Mutating a minibinder against RuvC

The target was the bacterial crossover junction endodeoxyribonuclease RuvC.

Target sequence: MKIIGIDPGFGRMGYAIVEKTGQKEKLIEADCIQTKTGQKHEARLLQLGQSLETIIKKHKPQALAVEKLYFAKNQKTALAVAEARGVVLYLAGFYQLEVLEFSPLEIKMGLTGYGRADKNQIKKMLRLILKNNDLPKLDDATDAIAIALIGLSRAYPHLS

Starting binder sequence: SLRNLSPEELADWIQDNFVLGFDDEDEDERKERKFLRMESKETKDGEIVATLTFKTKKGPRPQTVTVPKEVADQ

The two are predicted to dock like this:
Amino acid sequence: MKIIGIDPGFGRMGYAIVEKTGQKEKLIEADCIQTKTGQKHEARLLQLGQSLETIIKKHKPQALAVEKLYFAKNQKTALAVAEARGVVLYLAGFYQLEVLEFSPLEIKMGLTGYGRADKNQIKKMLRLILKNNDLPKLDDATDAIAIALIGLSRAYPHLS
Amino acid sequence: SLRNLSPEELADWIQDNFVLGFDDEDEDERKERKFLRMESKETKDGEIVATLTFKTKKGPRPQTVTVPKEVADQ
């Protein structure tokens, strides 16, 4: 079972591919898709979509896990993130990926048992779960790993 | 319910659950801002209107969000 986790963003979007085979959880890939601030808005959305589509085609996940967020009204930044999230959901629909949504609380509680876990506490748990000390440097990518692992546990609750 | 949270707890919840930022910031500036304080009030329609102030390169800047009734009642 292979799941892609997405940390939504417009200028920088984190993604992670995780796989569960038997009882083992494995990080396959995690990085960020970045777009240049000097490009036109629609070109940045196109680049984001094309990059994510390439990742989906390469790894062929069965599900897509994404963070559930609220957006402040009348903010260009919030609108851009919502548009990027729309591109993600469009591709999930196109490739028939099961969509799983998680609140920040669900992610923190599921990984650490503590709803106010900070980023360092989350990273420690990621290293323990994956038995891997080489997490990505960018927080967007490590956040995507966290989202993907919660998606993996919820899709297969009896395997954890 | 979010209505039962302390001001500090509500501010933390909003920062975790809302996409926040200023339109003239890039991704790095948005992540580097520092939370200073929050003020909130409840409207007649049961919404929570919260104004969070952040320290930015341009000094303290407020950002107002509205938490819908359905969300506040969770």

All structures and binding effects described here were computed; none were measured.

The first mutant combined p.Asp16Arg, p.Arg30Asp, p.Arg33Glu and p.Val71Phe; the predicted verdict was detrimental. It could not be placed reliably on the target, so the starting binder remained the template. Binder Asp16, in helix 1, had packed against target Pro104 and formed a salt bridge with Lys108. Arginine would put like charges together there, though the other mutations may also have contributed.

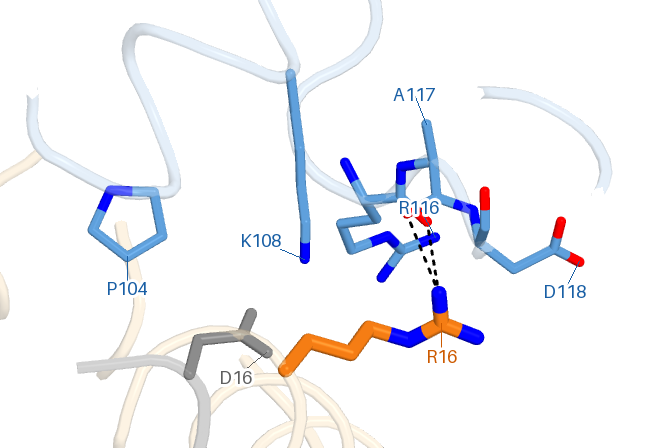
Binder p.Asp16Arg near target Pro104, Lys108 and Arg116, with the old side chain gray, the new one orange and target residues blue. Dashes in these pictures mark polar contacts in a single prediction; the text goes by what most predictions agree on, which may be fewer bonds.

When p.Asn17Phe was introduced, the predicted complex was weaker, with no dependable pose. Binder Asn17, in helix 1, had hydrogen-bonded backbone to backbone with target Tyr70 and rested against Tyr70 and Pro104. Phenylalanine has the same backbone groups, so its bulky ring probably disturbed the fit.

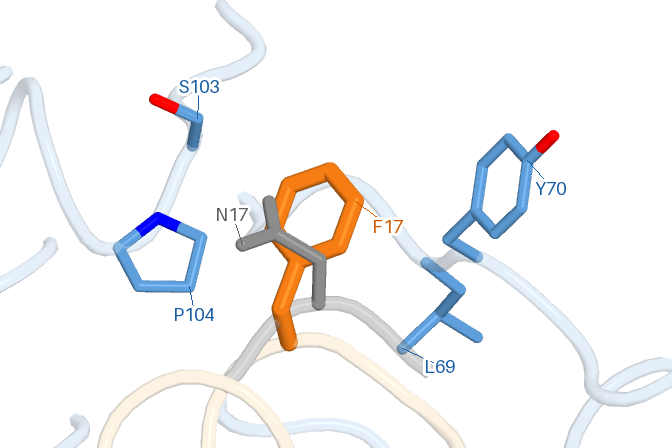
Binder p.Asn17Phe near target Leu69, Tyr70 and Pro104.

The interface with p.Phe18Val, p.Lys31Arg and p.Gln63Asn was predicted to be far better than the template's. In helix 2, binder Lys31 had paired only with target Asp140, whereas Arg31 also reached Asp7 and Asp143, despite the nearby positive Arg12 and Lys119. Arginine's broad guanidinium group suits such an acidic cluster.

In strand 3, binder Asn63 hydrogen-bonded to target Gln75, which glutamine had only grazed. Val18, in the loop after helix 1, kept target Tyr70 and traded Phe71 for Ala72, while neighboring Val19 gained a backbone hydrogen bond to Ala72. The comparison could not divide the credit, and all three mutations entered the new template.

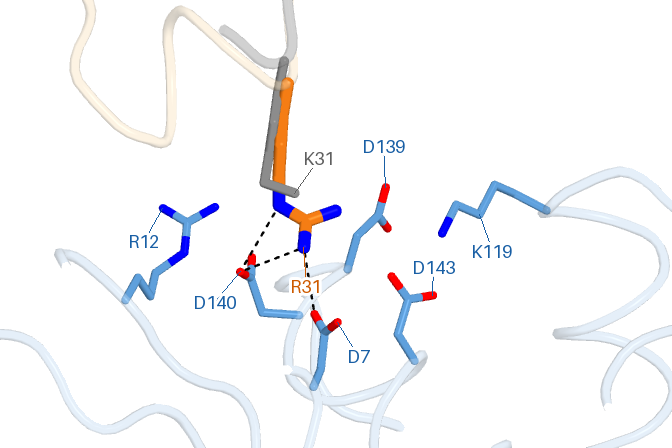
Binder p.Lys31Arg near target Asp7, Asp140 and Asp143.

The reversion p.Asn63Gln was tested alone; the predicted verdict was strongly detrimental. Binder Asn63 had hydrogen-bonded to target Gln75, but with glutamine no convincing complex emerged. Both side chains end in an amide, so the shorter reach of asparagine apparently mattered in this template.

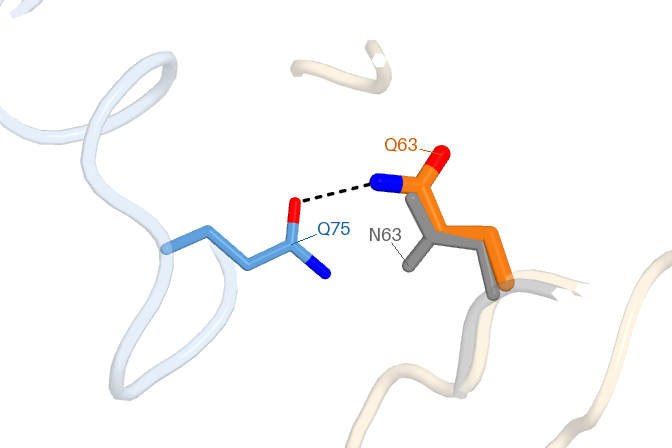
Binder p.Asn63Gln near target Gln75.

With p.Asp12Glu, p.Val18Phe and p.Asn63Gln together, the modelled complex was much weaker. Binder Glu12, in helix 1, kept the salt bridge to target Arg116, Phe18 regained Phe71, and Gln63 did hydrogen-bond to Gln75. However, the backbone of binder Val19 lost its bond to target Ala72, and that of Gly21 its bond to Gln75. Given the previous mutant, Gln63 was a suspect, perhaps through a shift in how the loop sat.

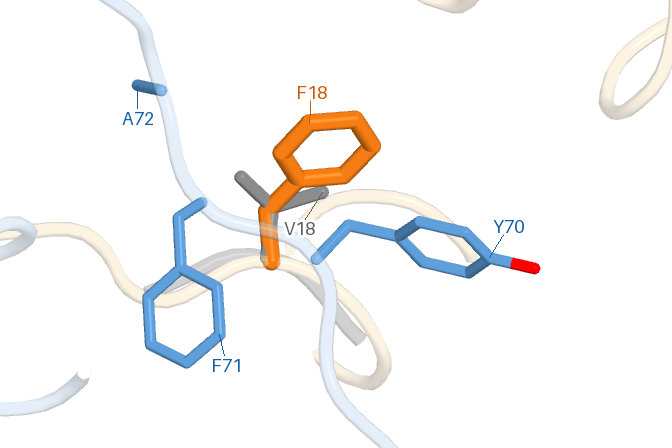
Binder p.Val18Phe near target Tyr70, Phe71 and Ala72.

For p.Asp12Glu, p.Glu27Val and p.Asp28Phe, the computed interface was far poorer than the template's, and its position was uncertain. In helix 2, binder Glu27 had lain against target Gly11 and Arg12, and Asp28 had formed a salt bridge with Arg12. Replacing both acids with hydrophobic residues beside that arginine plausibly cost more than lengthening the acid at position 12.

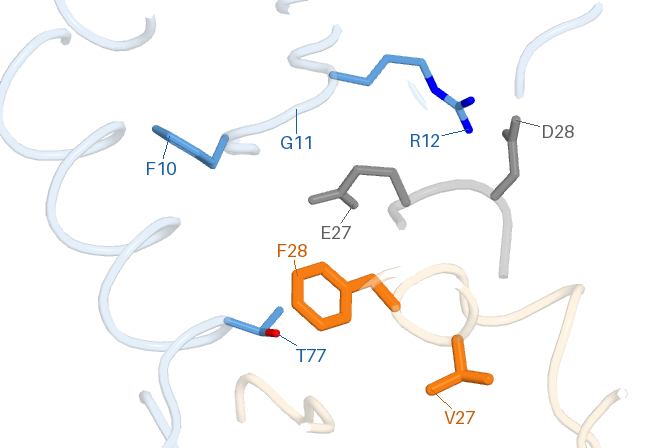
Binder p.Glu27Val and p.Asp28Phe, overlaid on the template's pose, near target Gly11 and Arg12.

The next mutant carried p.Phe22Met, p.Glu27Trp, p.Arg30His and p.Val71Pro; the prediction was strongly unfavorable, with no reliable pose. Tryptophan may have been too large beside target Gly11 and Arg12. Proline could also have distorted binder helix 3, where Val71 had packed against target Tyr70. Neither effect was isolated.

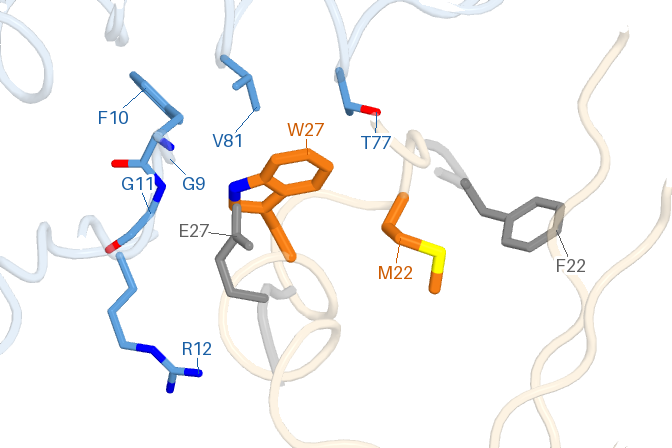
Binder p.Glu27Trp and p.Phe22Met near target Gly11, Arg12 and Thr77.

When p.Asp23Glu, p.Glu27Leu and p.Arg31Leu were introduced, predicted binding was much weaker and the pose became uncertain. Leucine could not replace the salt bridges from binder Arg31 to target Asp7, Asp140 and Asp143. The longer acid at loop position 23 may also have upset the hydrogen bond to the backbone of target Lys76.

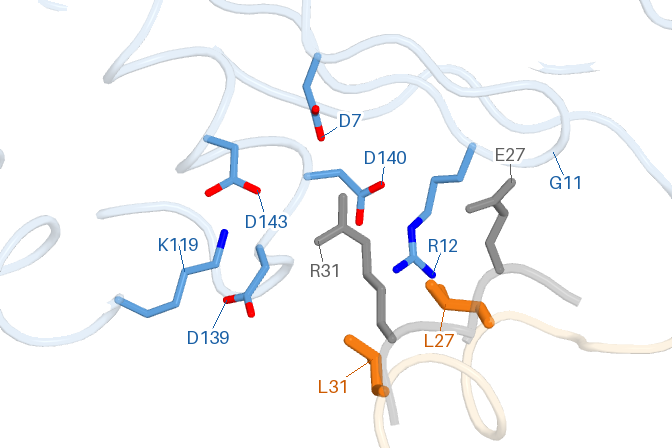
Binder p.Arg31Leu and p.Glu27Leu, overlaid on the template's pose, near target Asp7, Arg12, Asp140 and Asp143.

The interface for p.Asn17Asp, p.Glu27Lys, p.Val65Ala and p.Gln74Lys was predicted to be far worse than the template's, with no settled placement. Binder Lys27 would bring positive charge toward target Arg12. The other mutations altered the binder's contacts with target Pro104 (Asn17), Ala72 (Val65) and Tyr70 (Gln74), so no single cause stood out.

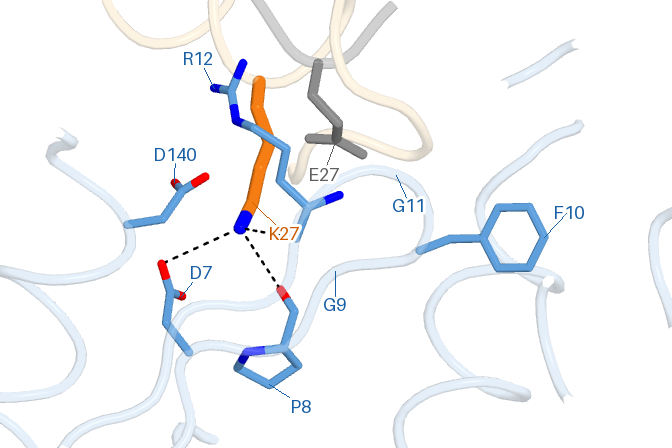
Binder p.Glu27Lys near target Gly11, Arg12 and Asp140.

The single mutation p.Arg31Phe was assessed next; the computed verdict was detrimental. The binder's new ring packed against target Arg12 and Asp140, but the salt bridges to Asp7, Asp140 and Asp143 were gone. Packing apparently could not substitute for charge pairing, even with the repulsion from Arg12 and Lys119 removed.

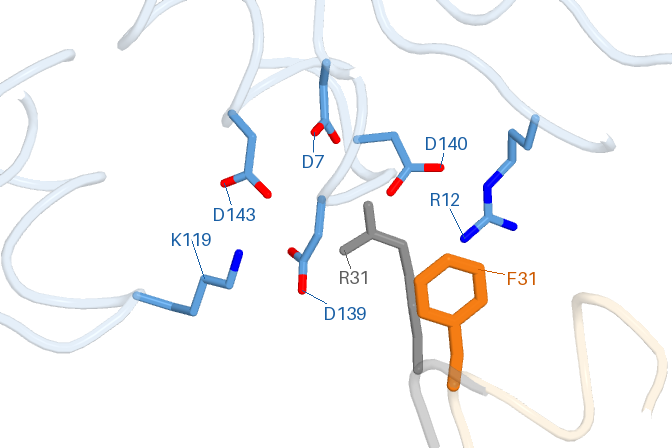
Binder p.Arg31Phe near target Asp7, Arg12, Asp140 and Asp143.

With p.Glu9Ala, the predicted complex was essentially no different, and the template was kept. Binder Glu9, in helix 1, only brushed target Arg116 in this template, as did alanine. Binder Asp12 already paired with that arginine, which probably made Glu9 dispensable here.

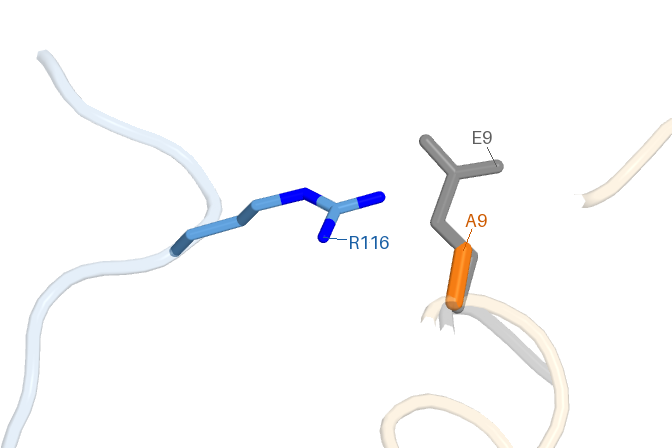
Binder p.Glu9Ala near target Arg116.

The modelled interface for p.Phe22Tyr was about equal to the template's, and the mutation was not retained. This binder loop residue hydrogen-bonded to target Thr77 through its backbone both before and after, so an added hydroxyl on the ring presumably had little to contribute.

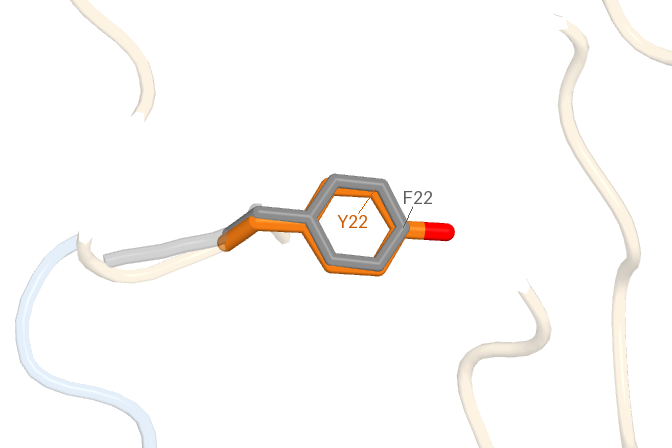
Binder p.Phe22Tyr, with no target residue close enough to be drawn.

Another mutant combined p.Asp12Glu, p.Val18Tyr, p.Glu27Asp and p.Val71Ile; the predicted verdict was beneficial. Binder Glu27 had sat near the like-charged target Asp140. The shorter Asp27 instead hydrogen-bonded to the backbone of target Phe10 and Gly11 and packed against Phe10 and Thr77. A small carboxylate is well suited to accepting bonds from a loop's backbone amides. Next door, binder Asp26 gained a hydrogen bond to target Thr37 and a salt bridge with Arg44.

Binder Tyr18 added target Phe71 to its contacts with Tyr70 and Ala72, Glu12 added packing to its Arg116 salt bridge, and Ile71 stayed against Tyr70. Binder Arg31 lost target Asp143 but also moved clear of Lys119. No mutation was isolated, and all four went into the template.

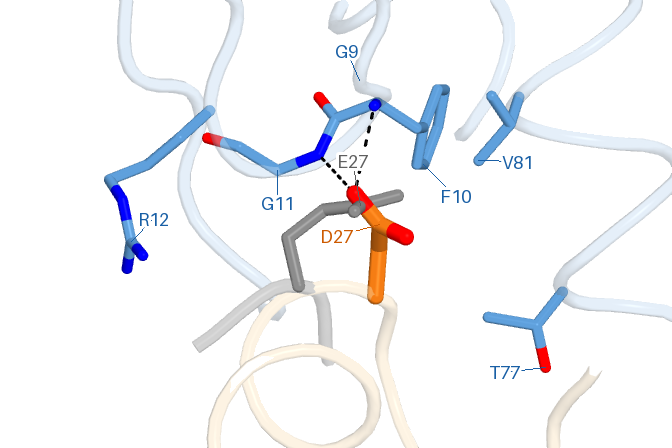
Binder p.Glu27Asp, with the old binder overlaid on the new pose, near target Phe10, Gly11 and Thr77.

When p.Asp28Thr was introduced, the predicted complex was tighter, and this mutant became the template. By then, binder Asp28 had lost its salt bridge with target Arg12 and made only glancing contact. Threonine packed against target Gly11, although binder Val65 lost touch with Ala72. A compact neutral residue probably fitted better than an unpaired acid beside binder Asp26 and Asp27.

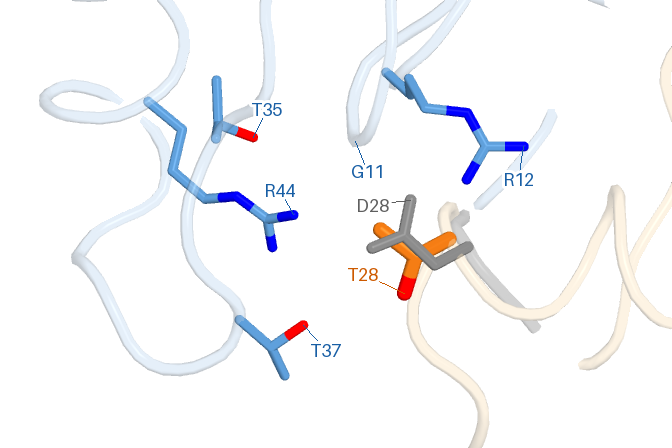
Binder p.Asp28Thr near target Gly11 and Arg12.

The interface with p.Glu9Lys, p.Gly21Gln, p.Asn63Gln and p.Thr64Pro was predicted to be much worse than the template's, and no trustworthy pose was found. Binder Glu9 had formed a salt bridge with target Arg116 in this template, and lysine reversed its charge. Binder Gly21 and Asn63 had both hydrogen-bonded to target Gln75; larger residues there, plus a proline in strand 3, could each have disrupted that arrangement.

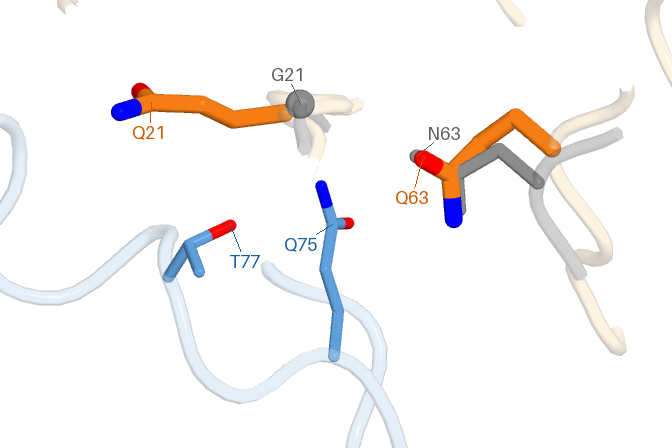
Binder p.Gly21Gln and p.Asn63Gln near target Gln75 and Thr77.

The p.Asp23Arg mutant came next; the computed verdict was detrimental. Binder Asp23 had packed against target Lys76 and hydrogen-bonded to its backbone, whereas arginine hardly reached it. Binder Thr28 also lost its packing on target Gly11. Swapping a short hydrogen-bond acceptor for a long positive side chain beside a lysine likely explained the drop.

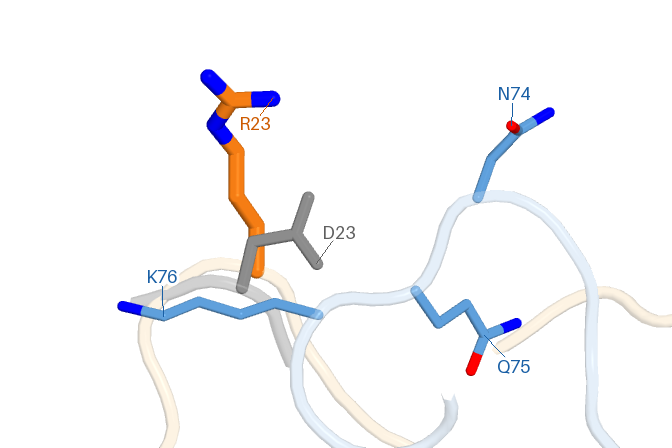
Binder p.Asp23Arg near target Gln75 and Lys76.

With p.Asp16Tyr, p.Asp26Glu and p.Asp27Lys, the modelled complex was much weaker and had no well-defined pose. Binder Tyr16 could not keep the salt bridge to target Lys108, and Lys27 could not accept backbone hydrogen bonds from target Phe10 and Gly11. Glu26 kept its charge but may have been too long for target Thr37 and Arg44.

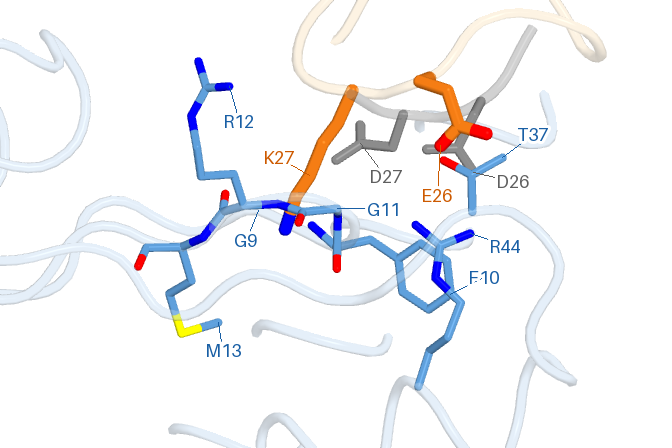
Binder p.Asp27Lys and p.Asp26Glu, overlaid on the template's pose, near target Phe10, Gly11, Thr37 and Arg44.

For p.Asn17Leu, p.Glu25Arg, p.Asp26Glu and p.Arg30Lys, the predicted interface was far poorer than the template's, again without a reliable placement. Leucine put a hydrophobic group where binder Asn17 met target Tyr70 and Pro104, echoing the earlier phenylalanine. Lengthening binder Asp26, or altering Glu25 and Arg30 near target Thr77, could equally have contributed.

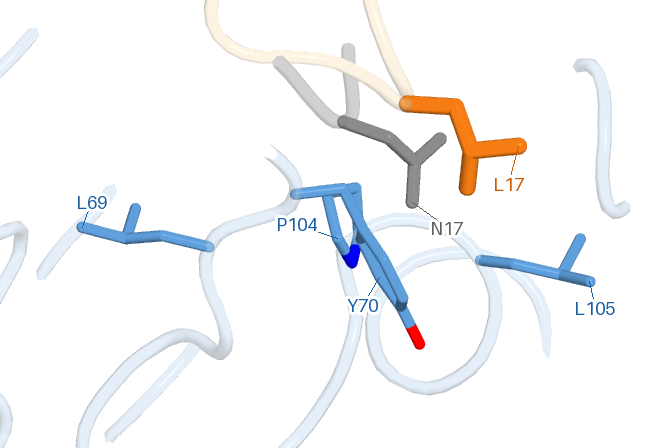
Binder p.Asn17Leu near target Leu69, Tyr70 and Pro104.

The best design was the template made by p.Asp28Thr, predicted to be far better than the start and to have a well-defined interface. Relative to the start, it carried p.Asp12Glu, p.Phe18Tyr, p.Glu27Asp, p.Asp28Thr, p.Lys31Arg, p.Gln63Asn and p.Val71Ile.

Final binder sequence: SLRNLSPEELAEWIQDNYVLGFDDEDDTERRERKFLRMESKETKDGEIVATLTFKTKKGPRPNTVTVPKEIADQ

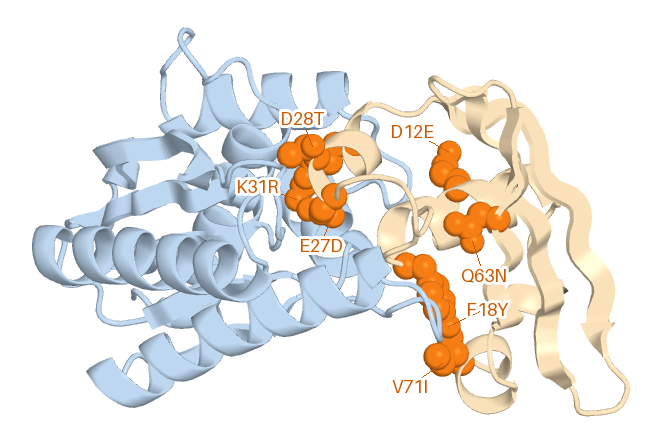
The final complex, with the target pale blue, the binder pale orange and side chains that differ from the start as orange spheres.

The predictions favored a binder that covered target Leu69 to Ala72 with aromatic and aliphatic side chains (Trp13, Tyr18, Val19 and Ile71) and paired with that stretch through the backbones of Asn17 and Val19. Around this patch they favored matched charges: binder Arg31 against target Asp7 and Asp140, and acids at binder positions 12, 16 and 26 against target Arg116, Lys108 and Arg44, respectively. Short polar residues suited the target's loops, with binder Asp27 at Phe10 and Gly11, Thr28 at Gly11, Asp23 at Lys76 and Asn63 at Gln75. Alanine at binder position 9 and tyrosine at 22 were tolerated in the template where they were tried.

Single mutations argued against phenylalanine at binder positions 17 and 31, arginine at 23 and, most strongly, glutamine at 63. The predictions also disfavored hydrophobic or positive residues at 27, loss of the acid at 16 and prolines in helix 3 or strand 3, although those were only tested alongside other mutations.